# Editing a helical minibinder against an ArsR family regulator

The target is a bacterial regulatory protein of the ArsR family, from Pseudomonadota.

Target sequence: MVNNNSPQLDALFQALSDPTRRSMLQALARQPLKVGELAAPFRMSLAAASKHIKVLEGAGLIRREVEGRTHTCHLKAAPMHAGLEWIRHYERFWNSRLDALEALLEADDAAPSIAPPTPTPPASPKRRKRKNKE

Starting binder: SSLEEELKELKELLKKLRKLEKKAKRLFKILEKRIEELDKEAREMLKELREAMDRFFEIVVFMVEMVIAELKKEIEEEEEES

All structures and binding effects here were predicted by a model, not measured in a lab.

## 1. F62E and V67S

On the binder's second helix, F62 lay against target L16, R22, L25 and Q26, and V67 against M80, H81 and L84. With these edits, predicted binding appeared diminished. E62 kept only a salt bridge to R22, and S67 hardly reached M80 and L84. The charge pair probably could not repay the lost nonpolar packing.

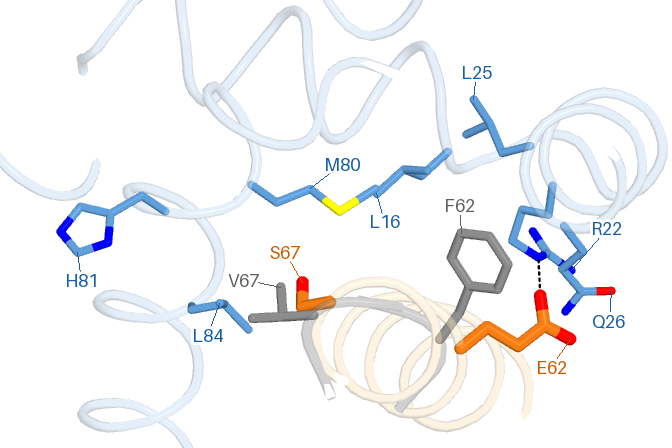
F62E and V67S near target L16, R22, L25, M80 and L84, with old side chains gray, new ones orange and target residues blue. Each close-up shows one of several predicted models, with close polar atoms joined by dashes; the description keeps to bonds found in a majority of the models.

## 2. K16R and E58Y

K16, on the first helix, touched target E91, while E58, on the second, formed a salt bridge with target R22. In a word, the prediction was neutral, so the parent stayed. R16 gained a salt bridge to E91, while Y58 traded its bridge for packing against R22, possibly an even exchange.

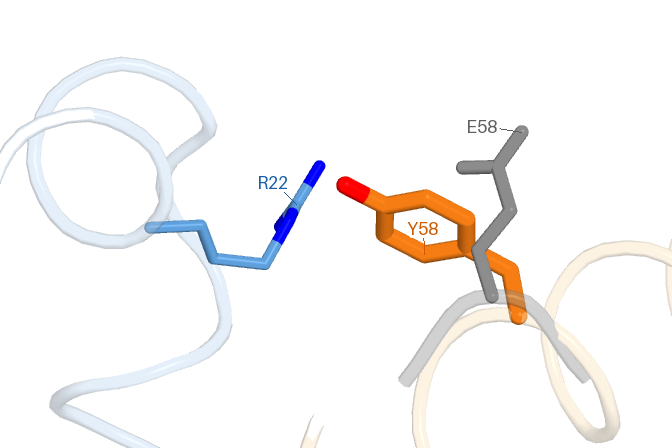
E58Y beside target R22.

## 3. K23H and I59F

K23 hydrogen-bonded to target N95, paired with D99 and touched L98. I59 rested on target F13, L16 and S17. These edits lowered predicted affinity. H23 kept L98 but exchanged its polar partners for E102, and F59 lost S17. Either the missing positive charge or the bulkier ring could have been responsible.

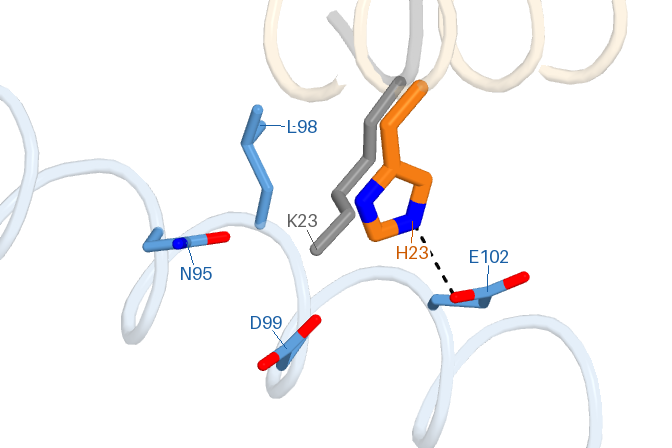
K23H among target N95, L98, D99 and E102.

## 4. M63A and E80A

M63, midway along the second helix, reached target L12, F13, L16, M80 and I87; binder E80 had no lasting contact. With both alanines, modelled binding appeared unaffected, and the parent was retained. A63 touched only M80, and A80 stayed clear. The contacts don't explain why so much packing was dispensable.

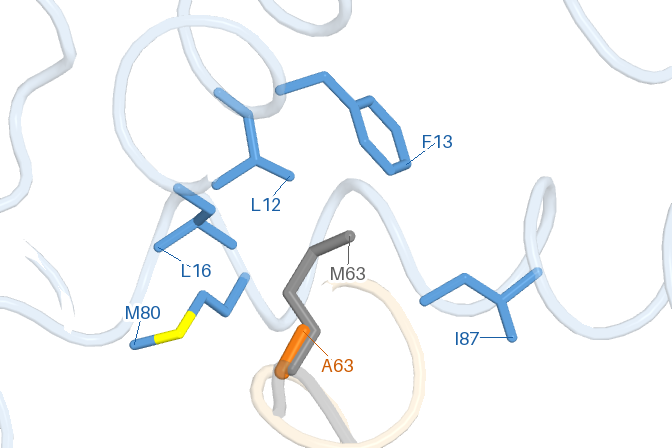
M63A amid target L12, F13, L16, M80 and I87.

## 5. K16G

This edit removed the side chain that leaned on target E91. I'd sum up the prediction as neutral, and the parent stood. G16 only grazed E91, suggesting that the lysine had contributed little.

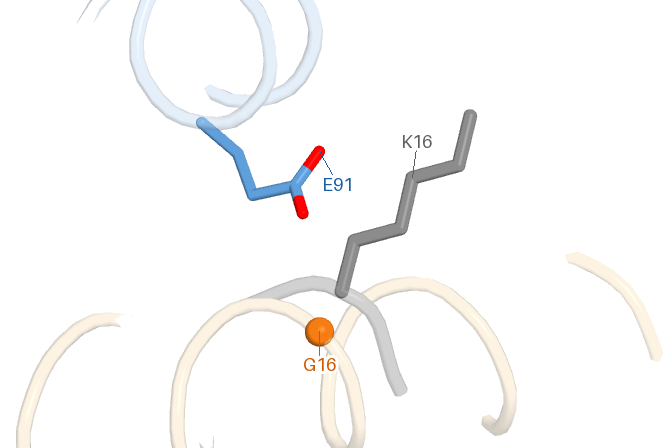
K16G next to target E91.

## 6. K16R

The same lysine, lying against target E91, now became arginine with no accompanying edit. That left predicted affinity about unchanged, and it was not adopted. R16 kept the packing and added a salt bridge. Such bridges often yield little when water competes for the charges, which may explain this position's indifference.

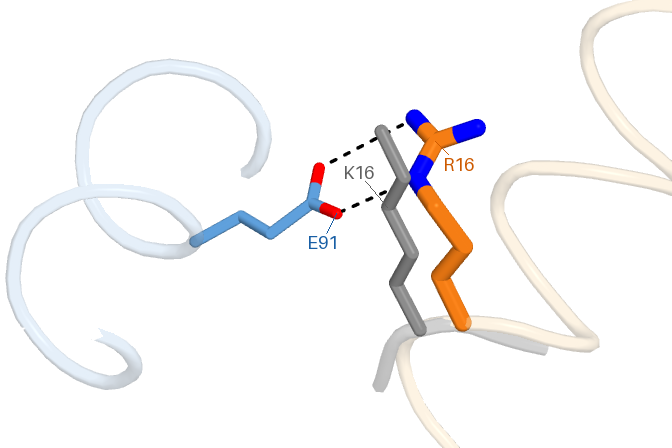
K16R next to target E91.

## 7. R34H and E70D

Late in the first helix, R34 hydrogen-bonded to the backbone of target L105 and formed salt bridges with D108 and D109. E70, on the second helix, packed against and hydrogen-bonded to target H81. With these edits, predicted binding appeared enhanced, and this variant became the parent.

H34 merely rested against D109, while the shorter D70 kept the H81 bond and added packing on A77. Shorter side chains may have cost less flexibility to hold in place, but this variant could not apportion the credit.

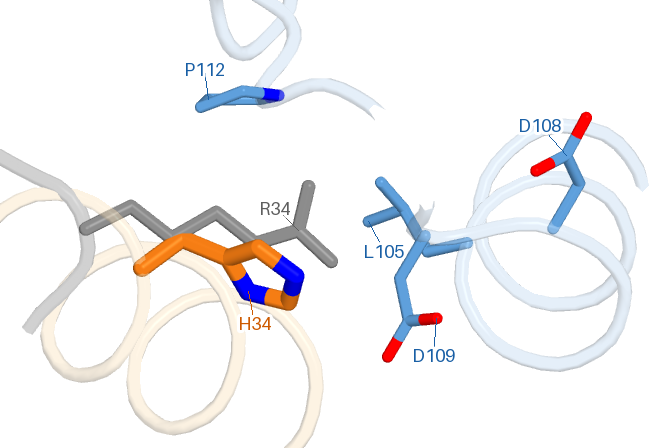
R34H near target L105, D108 and D109.

## 8. L20H and M66A

L20, midway along the first helix, nestled among target E91, W94, N95 and L98. M66, on the second, covered target L25, Q26, L75 and M80. The predicted verdict was much worse. H20 hydrogen-bonded to E91 and N95 but left W94 and L98, and A66 retained only M80. Stripping hydrophobic contact from both helices at once likely explained the large drop.

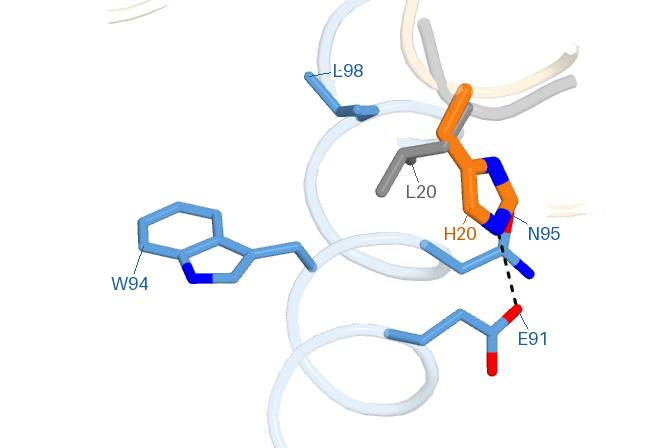
L20H among target E91, W94, N95 and L98.

## 9. L10A

L10, early in the first helix, sat against target L84. Trimming it raised predicted affinity, so A10 joined the parent. The alanine barely brushed L84 and R88, but binder L13 and V64 now reached L84, and M63 reached target G83. The leucine may have been keeping its neighbors from settling closer.

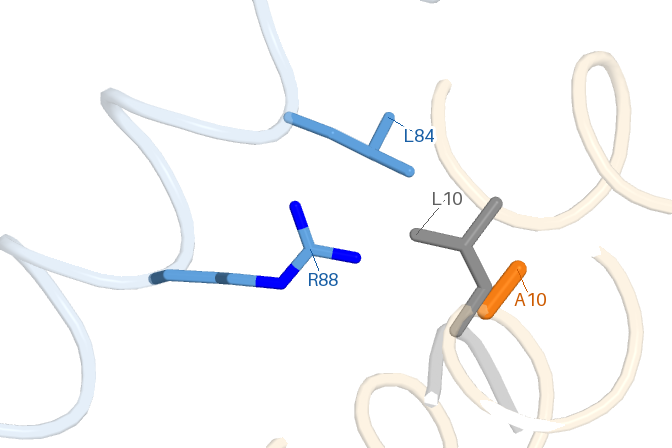
L10A near target L84 and R88.

## 10. H34R and F56M

In this parent, H34 only skimmed target D109, and F56, on the second helix, packed against target W86 and Y90. With the two edits, computed binding appeared diminished. R34 recovered its links to L105, D108 and D109, while M56 left both aromatics for target F13. Losing ring-to-ring packing may have hurt, but so might the arginine.

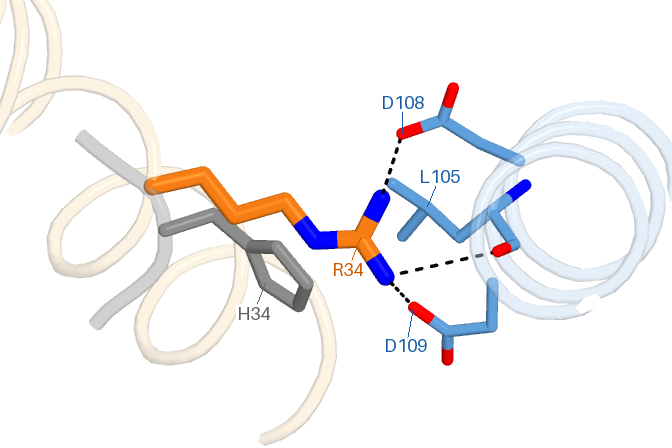
H34R near target L105, D108 and D109.

## 11. L13I and F62H

Binder L13, on the first helix, contacted target L84, I87 and R88, while F62 covered target L16, R22, L25 and Q26. In a word, the prediction was worse. I13 lost I87, and H62 kept only R22 and Q26. As with glutamate, a polar residue at 62 abandoned both leucines, a plausible cause, although neither replacement was tested alone.

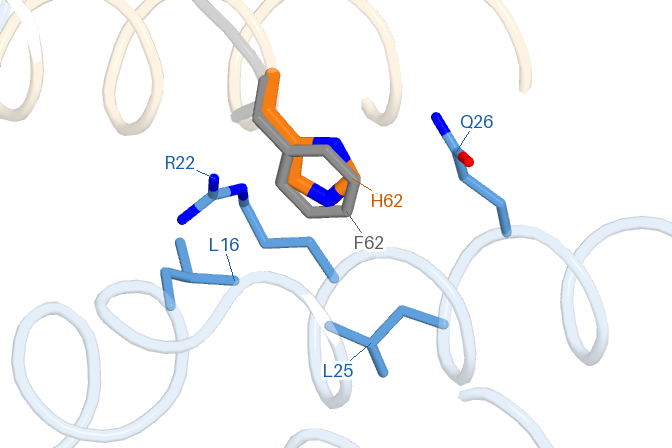
F62H among target L16, R22, L25 and Q26.

## 12. L31I and M63V

L31, on the first helix, touched target L105, and M63 spanned target L12, F13, L16, M80, G83 and I87. These edits kept predicted affinity roughly level, so the parent remained. I31 scarcely met L101 and L105, and V63 held only M80 and I87. As with alanine, position 63 seemed not to need its long side chain.

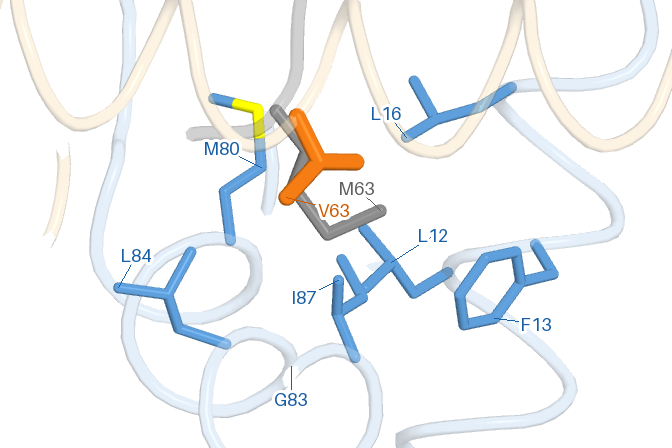
M63V amid target L12, F13, L16, M80 and I87.

## 13. L20Q and F56M

L20 lay against target E91, W94, N95 and L98, and F56 against W86 and Y90. With these replacements, modelled binding appeared weaker. Q20 hydrogen-bonded to E91, including its backbone, but lost W94, and M56 had no persistent partner. Both positions gave up contact with target aromatics, which the new bonds probably could not offset.

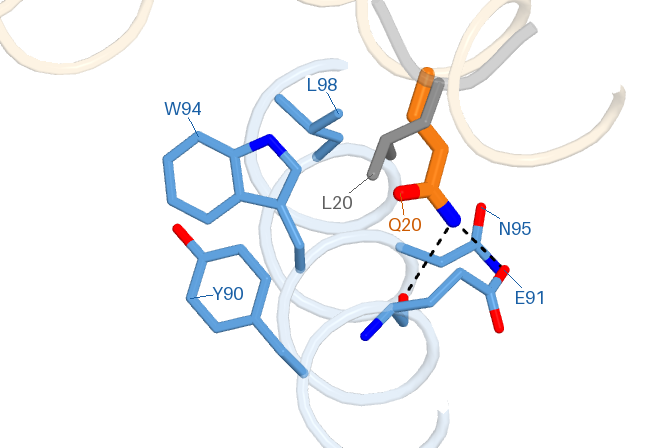
L20Q near target E91, W94, N95 and L98.

## 14. M45E and E74R

Neither M45 nor E74, both on the second helix, touched the target consistently. I'd sum up the prediction as better, and both edits entered the parent. E45 stayed out of contact, R74 just brushed target H81, and binder I30 gained packing on target L105. These small changes don't clearly explain the gain or assign it to either edit.

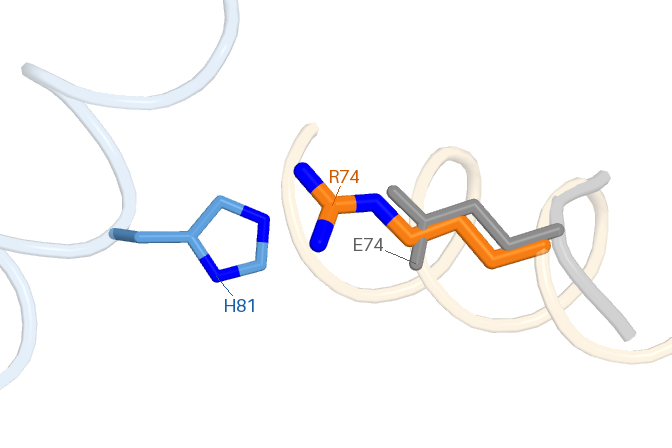
E74R near target H81.

## 15. L20N and F57N

L20 now contacted target Y90 as well as E91, W94, N95 and L98; F57, on the second helix, had no regular target partner. The pair reduced predicted affinity. N20 hydrogen-bonded to the E91 backbone but lost Y90 and W94, while N57 barely met Y90. Again a polar residue at 20 gave up W94, suggesting a need for hydrophobic bulk, though losing F57 could also have unsettled the binder's fold.

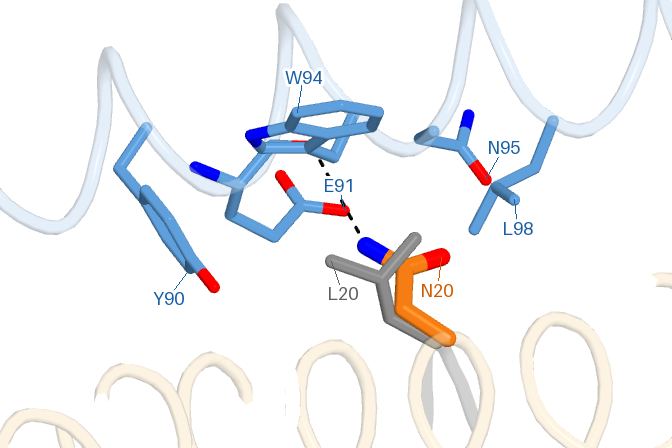
L20N near target Y90, E91, W94, N95 and L98.

## 16. H34R

Here H34, which hydrogen-bonded to target D109, reverted to arginine alone. With that edit, predicted binding appeared diminished. R34 regained its L105 backbone bond and its bridges to D108 and D109, but binder I30 lost target L105 and F56 lost target Y90. Arginine's polar links may have come at the expense of packing elsewhere. This suggested that histidine had contributed to the gain in variant 7.

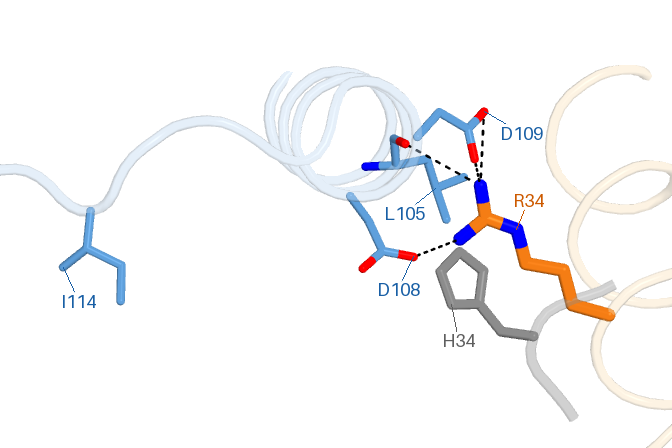
H34R beside target L105, D108 and D109.

## The final design

Variant 14 was the best overall, carrying L10A, R34H, M45E, E70D and E74R. It was predicted to bind far better than the start, with a confidently modelled interface.

Final binder: SSLEEELKEAKELLKKLRKLEKKAKRLFKILEKHIEELDKEAREELKELREAMDRFFEIVVFMVEMVIADLKKRIEEEEEES

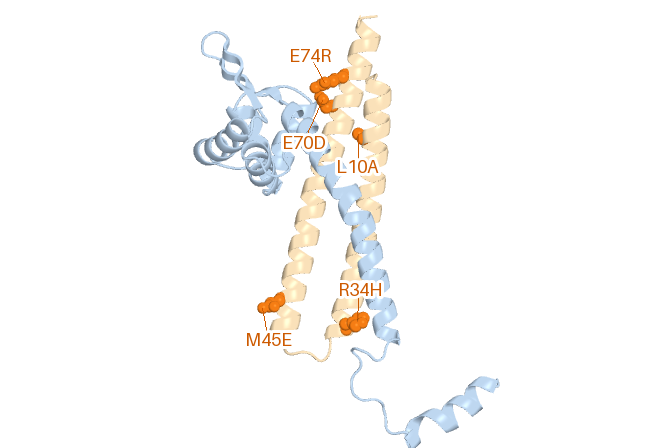
The final complex, with the target pale blue, the binder pale orange and side chains that differ from the start as orange spheres.

## What this target wants

The predictions favor hydrophobic coverage from both binder helices. That means leucine at 20 against target W94 and L98, phenylalanine at 56 against W86 and Y90, and phenylalanine at 62 against L16 and L25. Nonpolar L13, I59, M66 and V67 complete the patch, and K23 supplies polar links to target N95 and D99. All were changed only in pairs, so their individual importance is inferred.

Single edits favor alanine over leucine at binder position 10 and histidine over arginine at 34. D70, bonded to target H81, belongs to the favored design, as do E45 and R74, but none was tested alone. Positions 16 and 63 appear tolerant of smaller residues.

The predictions argue against trading nonpolar packing for hydrogen bonds or salt bridges, especially at 20 and 62. Even matching target acids with arginine brought no predicted benefit at 16 and a penalty at 34.